Side-chain swaps in an antibody Fv against a bacterial thioredoxin-like protein

The target is a bacterial thioredoxin-like fold domain-containing protein, with the sequence: MEIKVLGTGCPKCKALEKITREVVEESNLNATISKVEDIVEIMKFNVMTTPALVVDGKVVLKGRVPSNDELKEILTKKVFML

The starting Fv, numbered sequentially along its heavy and light chains, is: VH: QVQLVQSGAEVKKPGSSVKVSCKASGGISSESIISWVRQAPGQGLEWMGWIFPLNRLTNYAQKFQGRVIITADESSNTAYMELNSLKSEDTAVYYCAKHKVYGGDDSDSPSGFAMDIWGQGTMVTVSS VL: DIVLTQTPLSLPVSLGDQASISCRSSQSLKGSYFGNNLHWYLQKPGQSPKLLIYKVSNRASGVPDRFSGSGSGTDFTLKISRVEAEDLGVYFCSQIDHAFRITFGAGTKLELK

A model of the two together, with the target as the first chain:
Amino acid sequence: MEIKVLGTGCPKCKALEKITREVVEESNLNATISKVEDIVEIMKFNVMTTPALVVDGKVVLKGRVPSNDELKEILTKKVFML
Amino acid sequence: QVQLVQSGAEVKKPGSSVKVSCKASGGISSESIISWVRQAPGQGLEWMGWIFPLNRLTNYAQKFQGRVIITADESSNTAYMELNSLKSEDTAVYYCAKHKVYGGDDSDSPSGFAMDIWGQGTMVTVSS
Amino acid sequence: DIVLTQTPLSLPVSLGDQASISCRSSQSLKGSYFGNNLHWYLQKPGQSPKLLIYKVSNRASGVPDRFSGSGSGTDFTLKISRVEAEDLGVYFCSQIDHAFRITFGAGTKLELK
């Protein structure tokens, strides 16, 4: 599972990265987490808001930081909550 | 070096539409973001919107939402701005501008995103 | 949308003067992905705008060191240490917000007394 956090440096961006690492660890997911900070690379995912979360090349949420339970559902059941 | 060359001046009647072109003389990279900015006579700059040609992603200022259409044709290295339902207050010089990303490799420092190359401007006059 | 308020709107100077132009945002720029993406443009008479300063304090290529930018949050300043004739024109600040939308200040005209 490849997870990308789009956007860095903002409070919501840092919060999304943190909760994503926590959920991956708590759920024992085999996932690679990386950050995308370049605006052009972010726009390649067809998004115009930050933060956003990409799982295996698909945008699963944008413009918000989810709850722990919501993110667990997204990552374990692959339900896209756009 | 990239230069942005815009189409010539236009005179339009109220209620009509105008479509201004912006051609990159050195080619437009599909990853180059192009903005449109207008300036009414004696007035300031007003951002209208941008396009990311790679995926045709567009963003418009709220004031122009529903009246402006920004497009790009990669085969001709040209971006376009169409403004519909023209009024006299739409009389302005219309600029295209290419964005450049500055300092995007620091994980805790956001990228800079500024318009570094501007077209020569296109005067659009709306009169009866 | 974030409103940028520039003061003064007109700044009469003599050549060799120091000039100072203020840009104030309606919201702190620190709270967005773009952070301090506050930029300054100079539009000389009869010309297209040119990028002068990006990200508050960084001079664009070819911009003399008599231009300096500073500020954070809501309050930003452009200074010219010694005004030259080529510096005359209208200065605009700009920003990009969390929705990737751009706004400009109304401009400050730097002109001879």

All structures here are generated by a model, and the effects on binding are predicted from them rather than measured.

The first mutant, light F100G, removes a CDR-L3 ring that lies against target I39, M43, M48, T49 and T50. It comes out behind the starting design in the prediction. The model cannot place it reliably, probably because glycine leaves this largely hydrophobic patch uncovered.

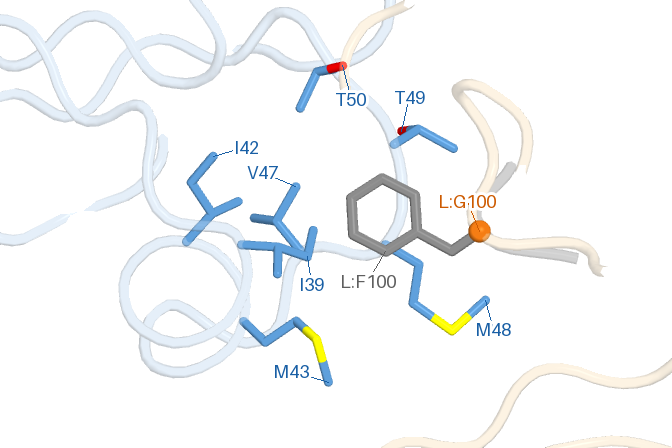
Light F100G near target I39, M43, M48, T49 and T50, with the old side chain in gray, the new in orange and target residues in blue. These views use one predicted model apiece and draw its polar contacts as dashes; the discussion ignores those that don't recur across predictions.

Heavy E31R reverses a charge in CDR-H1, where the glutamate touches target V40 and forms a salt bridge with target K44, but sits close to the like charge of target E41. Predicted affinity increases, and this becomes the best design so far. The arginine keeps the V40 contact and pairs with target D38 and E41, while heavy S111 gains a hydrogen bond to the backbone of target I39. The likely benefit is that repulsion gives way to a guanidinium group able to span two carboxylates.

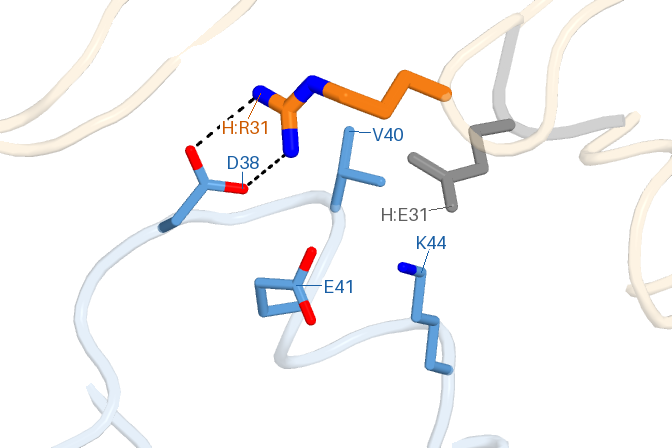
Heavy E31R with target D38, V40, E41 and K44.

Heavy I33Y enlarges a CDR-H1 residue that rests on target M43. The mutant is a much poorer predicted binder than the best design so far. No dependable complex emerges, which suggests that there is too little room for a tyrosine ring.

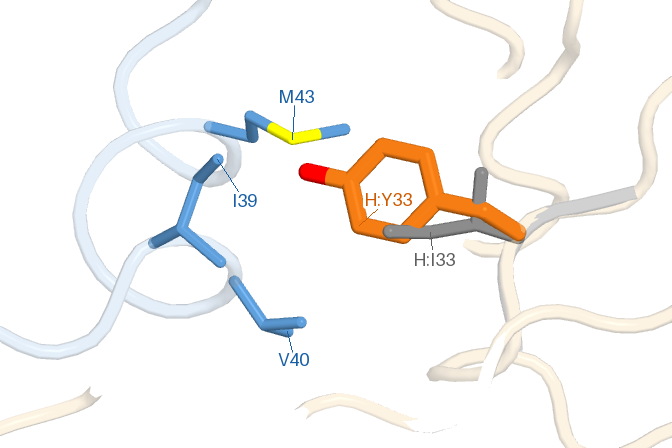
Heavy I33Y laid onto the earlier design's pose, with target I39, V40 and M43.

Light F100R puts a charge in place of the ring that now covers target I39, M43, M48 and T50. The swap is predicted to be very harmful. As with glycine, the binding mode becomes uncertain, so this site seems to need bulk that is also nonpolar.

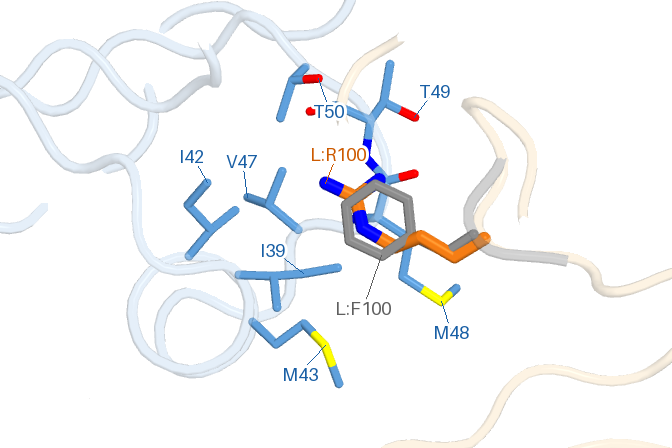
Light F100R laid onto the earlier design's pose, with target I39, M43, M48 and T50.

In CDR-L1, light Y33L replaces a tyrosine that contacts target C10, C13 and T50. Predicted affinity decreases. The leucine settles against target T8 and I39 instead, and heavy S111 loses its hydrogen bond to the target I39 backbone. A side chain with no polar group may be a poor partner for the surface around target T50.

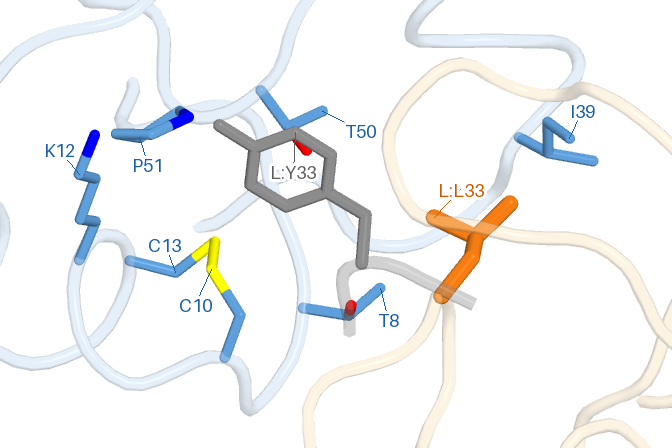
Light Y33L with target T8, C10, C13, I39 and T50.

Heavy R31Y exchanges the arginine that bridges target D38 and E41 and touches target V40 for an aromatic residue. By the model, this mutant is far less likely to bind. The tyrosine leans on target K44, and both salt bridges disappear, as does the bond from heavy S111 to target I39. A neutral ring apparently cannot make up for the lost charge pairing.

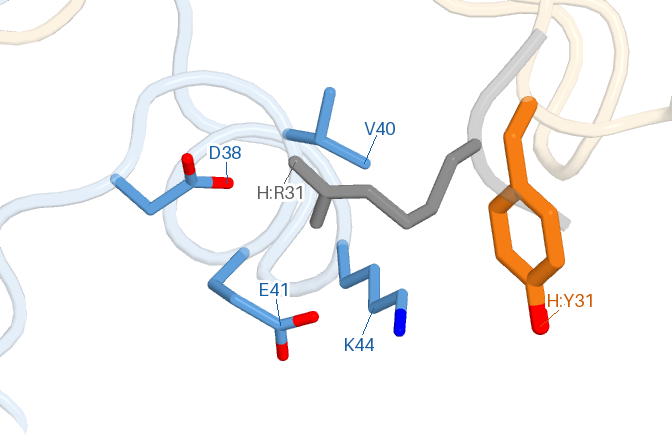
Heavy R31Y with target D38, V40, E41 and K44.

Heavy P110L alters a CDR-H3 proline that only grazes target T8. The swap is predicted to be harmful. Leucine makes glancing contact with target E37 and I39, and the neighbouring heavy S111 again loses its bond to the target backbone. Proline may matter here because its rigidity holds the loop in shape.

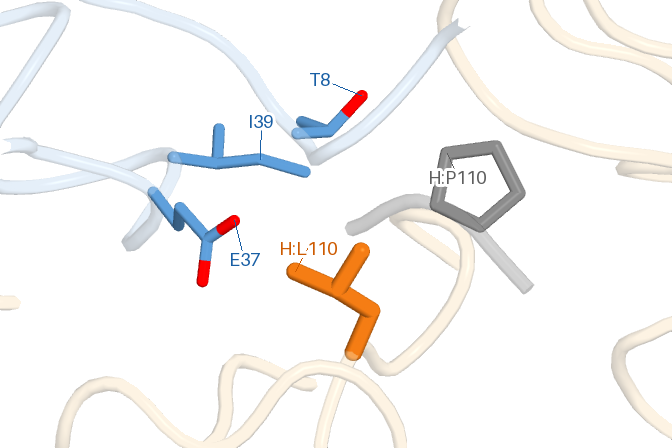
Heavy P110L, with the old binder laid onto the new pose, near target T8, E37 and I39.

Heavy R31K keeps the positive charge of the residue that engages target D38, V40 and E41. It comes out far behind in the prediction, with no trustworthy placement on the target. Charge alone thus seems insufficient: lysine is shorter, and its single amino group may be unable to serve both acids as the broad tip of arginine does.

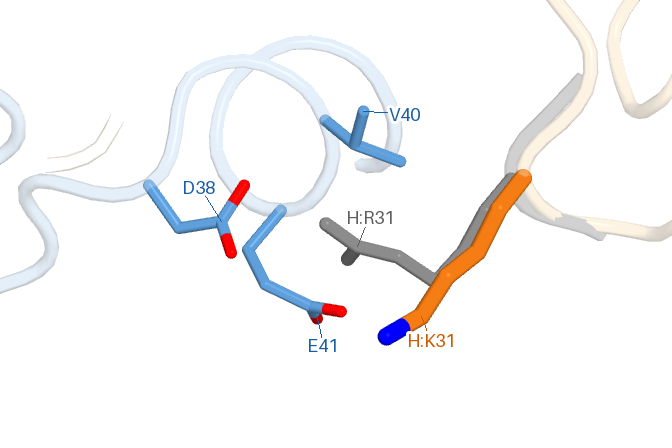
Heavy R31K with target D38, V40 and E41.

In CDR-H2, heavy L57N puts an amide of similar size where leucine meets target M43, N46 and M48. Predicted affinity decreases sharply. The model finds no convincing arrangement, plausibly because a polar group gives up water for little return between two methionines.

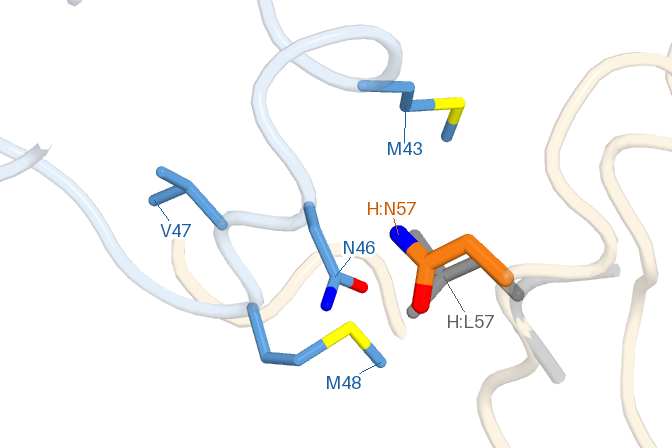
Heavy L57N with target M43, N46, V47 and M48.

Heavy F52Y adds a hydroxyl to the CDR-H2 ring seated on target V40, M43 and K44. The result is a much poorer predicted binder. Its contacts cannot be assigned with confidence, but the ring may fit too snugly to accept an extra polar atom.

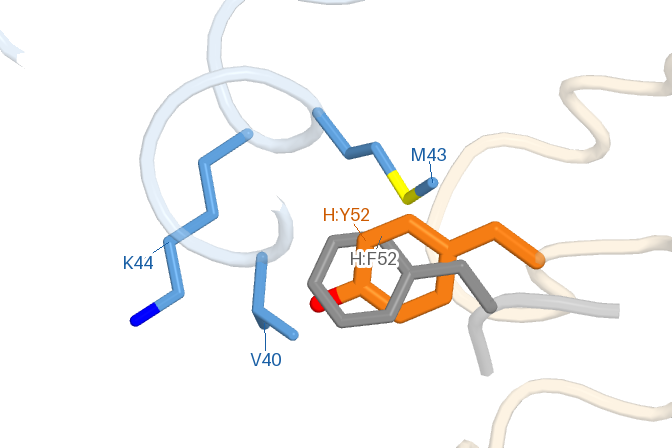
Heavy F52Y with target V40, M43 and K44.

Heavy N55R replaces a CDR-H2 asparagine that hydrogen-bonds to the backbone of target M43. The model rates this mutant far less likely to bind and leaves its position unresolved. A long arginine probably cannot reproduce the short-range bond, and it would bring positive charge near target K44.

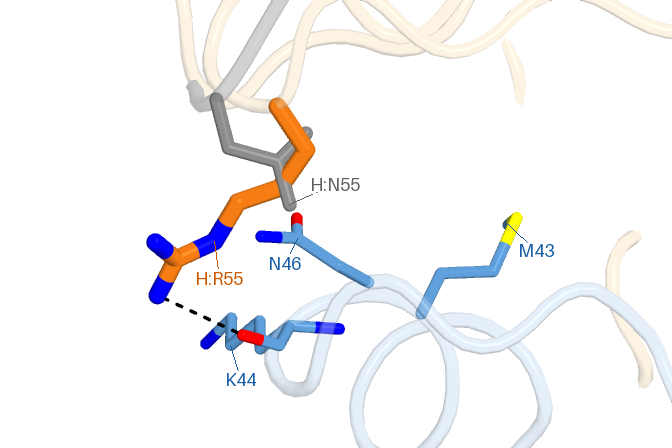
Heavy N55R with target M43, K44 and N46.

Light Y33Q substitutes a flexible amide for the tyrosine lying against target C10, C13 and T50. It comes out ahead in the prediction and joins heavy E31R in the best design so far. The glutamine rests on target T50 and hydrogen-bonds to both its side chain and its backbone, while its own backbone bonds to target T8. Set beside the leucine result, this suggests that the site rewards hydrogen bonding more than hydrophobic cover.

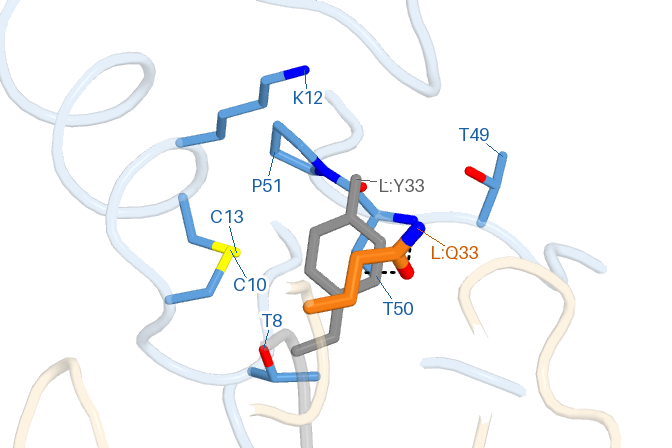
Light Y33Q with target T8, C10, C13 and T50.

Heavy G104S gives a small side chain to a CDR-H3 glycine with no consistent target contact. The swap is predicted to be helpful and is carried forward. The serine only brushes target T8, G9 and E37, which hardly explains the gain. It may act by restricting the loop's flexibility.

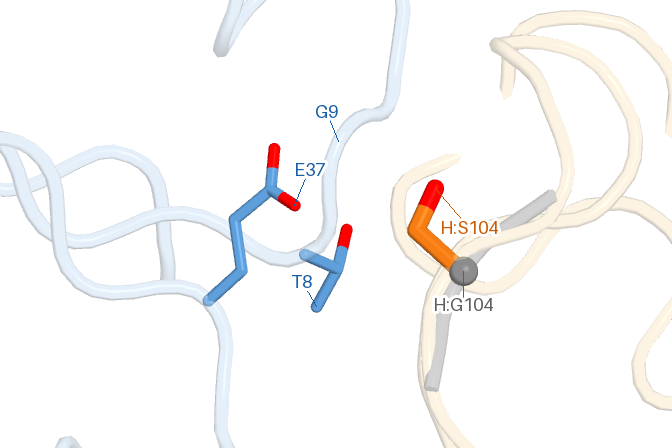
Heavy G104S with target T8, G9 and E37.

Heavy G112K changes another CDR-H3 glycine, this one in faint contact with target I39. Predicted affinity falls far below that of the best design so far. The lysine finds no lasting partner. Heavy V101 and light F100 gain contact with target V40 and I39 respectively, but heavy S107 leaves target P11 and K14, and heavy P110 leaves target G9. The added bulk seems to rearrange the loop.

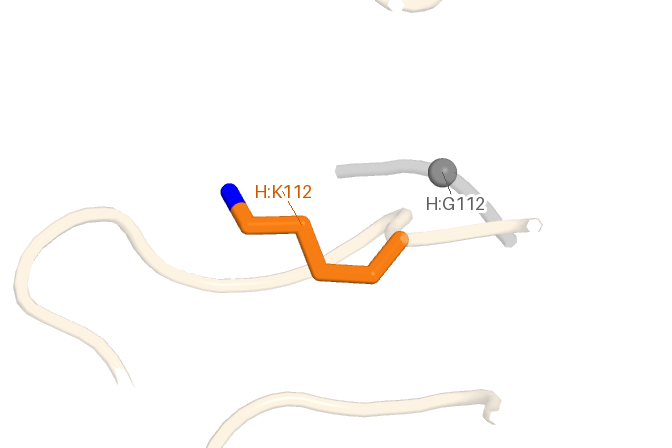
Heavy G112K, with the old binder laid onto the new pose and no target residue near enough to draw.

Heavy N59W places a large ring where a CDR-H2 asparagine touches target M48. The swap is predicted to be strongly harmful. Tryptophan still touches that methionine, light Q33 now bonds to its backbone, and heavy I33 reaches target V40. However, heavy L57 loses target M43 and N46, and heavy F113 also loses target M43, so the indole probably pries its neighbours off the hydrophobic patch.

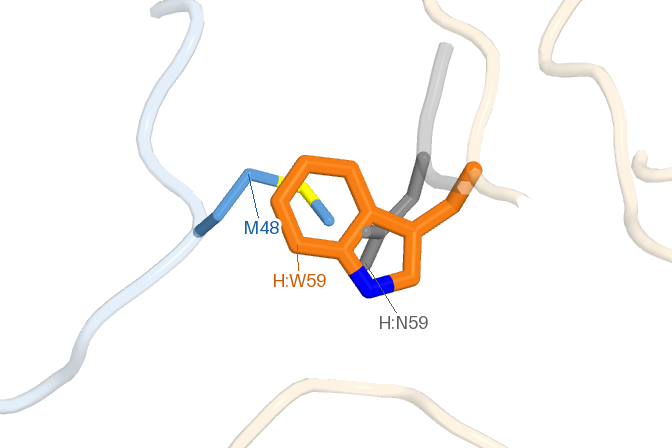
Heavy N59W with target M48.

Heavy P110A trims the proline, which in the best design so far lies along target T8, G9 and C10. The mutant ends up far behind in the prediction. Alanine scarcely reaches target T8, heavy S111 trades a bond to the backbone of target T8 for one to target I39, and heavy S107 loses target P11 and K14. New contacts from heavy V101 and light F100 do not compensate. As with leucine, the loop seems to miss the constraint of the proline ring.

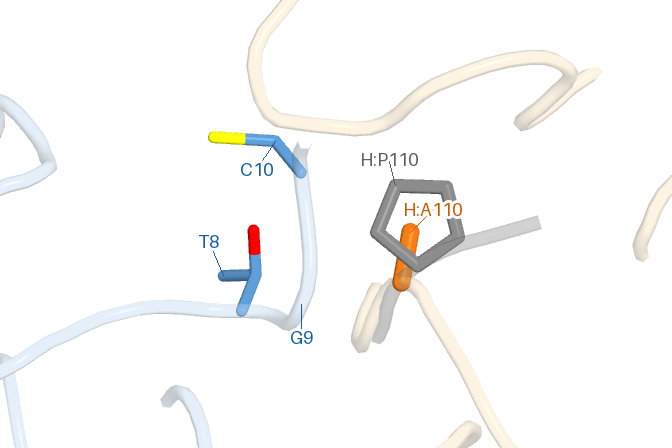
Heavy P110A with target T8, G9 and C10.

Light S32V puts a branched, nonpolar residue in place of a CDR-L1 serine that skims target C10. It is a poorer predicted binder. Valine's contact is just as marginal, while heavy P110 loses target C10 and heavy F113 loses target M43. The cost appears indirect, perhaps arising from a shift in how the loops sit.

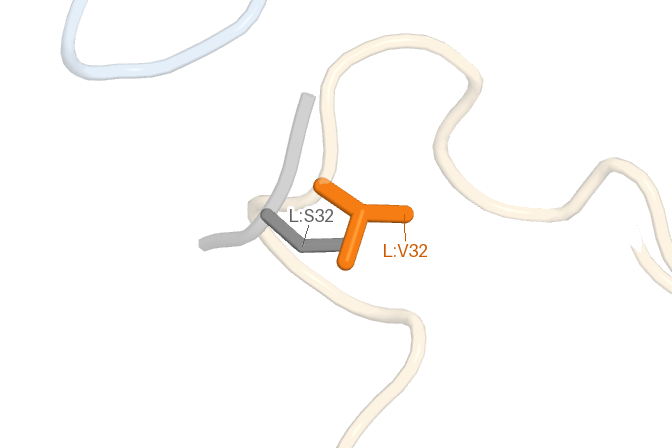
Light S32V, with no target residue near enough to draw.

Heavy F52Y recurs, now alongside light Q33 and heavy S104, with the phenylalanine still on target V40, M43 and K44. Predicted affinity again decreases steeply. Of those three partners, the tyrosine keeps only M43. Heavy R31 also loses its salt bridge to target E41, and heavy S107 its contact with target K14. The hydroxyl likely unseats the ring and disturbs the wider interface.

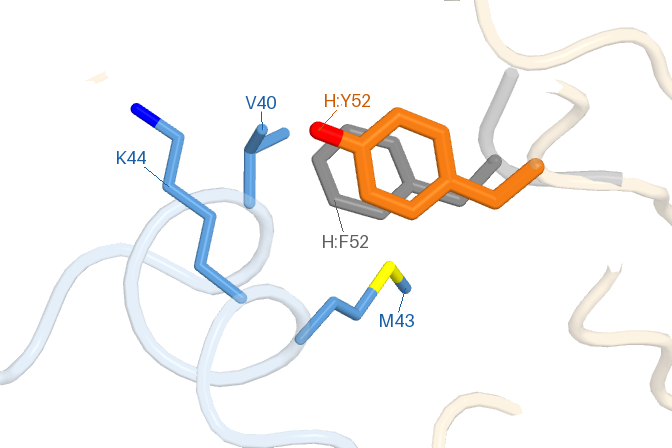
Heavy F52Y beside target V40, M43 and K44.

The best design overall is heavy E31R + heavy G104S + light Y33Q, a far better predicted binder than the starting Fv, with a confidently modelled interface. Its sequence is: VH: QVQLVQSGAEVKKPGSSVKVSCKASGGISSRSIISWVRQAPGQGLEWMGWIFPLNRLTNYAQKFQGRVIITADESSNTAYMELNSLKSEDTAVYYCAKHKVYGSDDSDSPSGFAMDIWGQGTMVTVSS VL: DIVLTQTPLSLPVSLGDQASISCRSSQSLKGSQFGNNLHWYLQKPGQSPKLLIYKVSNRASGVPDRFSGSGSGTDFTLKISRVEAEDLGVYFCSQIDHAFRITFGAGTKLELK

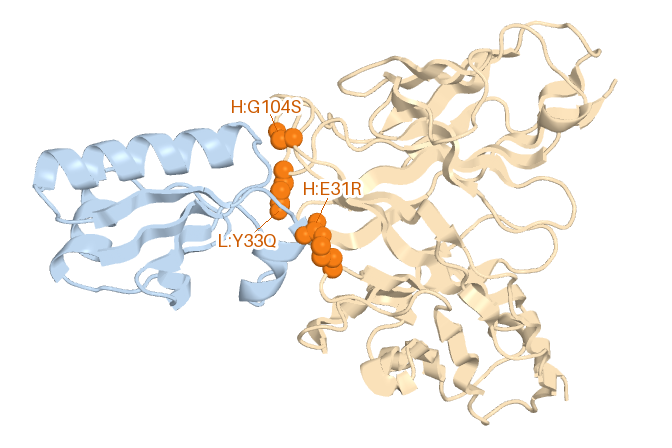
The final complex, with the target in pale blue, the binder in pale orange and the side chains that differ from the start as orange spheres.

The predictions favor a binder that covers target I39, V40, M43 and M48 with closely fitted nonpolar side chains. Heavy I33, F52 and L57 and light F100 supply this cover, along with heavy W50 and F113, which no mutant tests. At its edge, the model prefers compact asparagines at heavy 55 and 59. It also favors arginine at heavy 31 to pair with target D38 and E41, glutamine at light 33 to hydrogen-bond with target T50, and serine at heavy 104 with proline at heavy 110, probably to hold CDR-H3 against target T8 to C10.

By the same predictions, the changes to avoid are stripping side chains from the hydrophobic patch, adding polarity to it (even one hydroxyl at heavy 52), and adding bulk at heavy 33, 55, 59 or 112 or at light 32. They also argue against replacing heavy P110, and against treating lysine as a stand-in for heavy R31.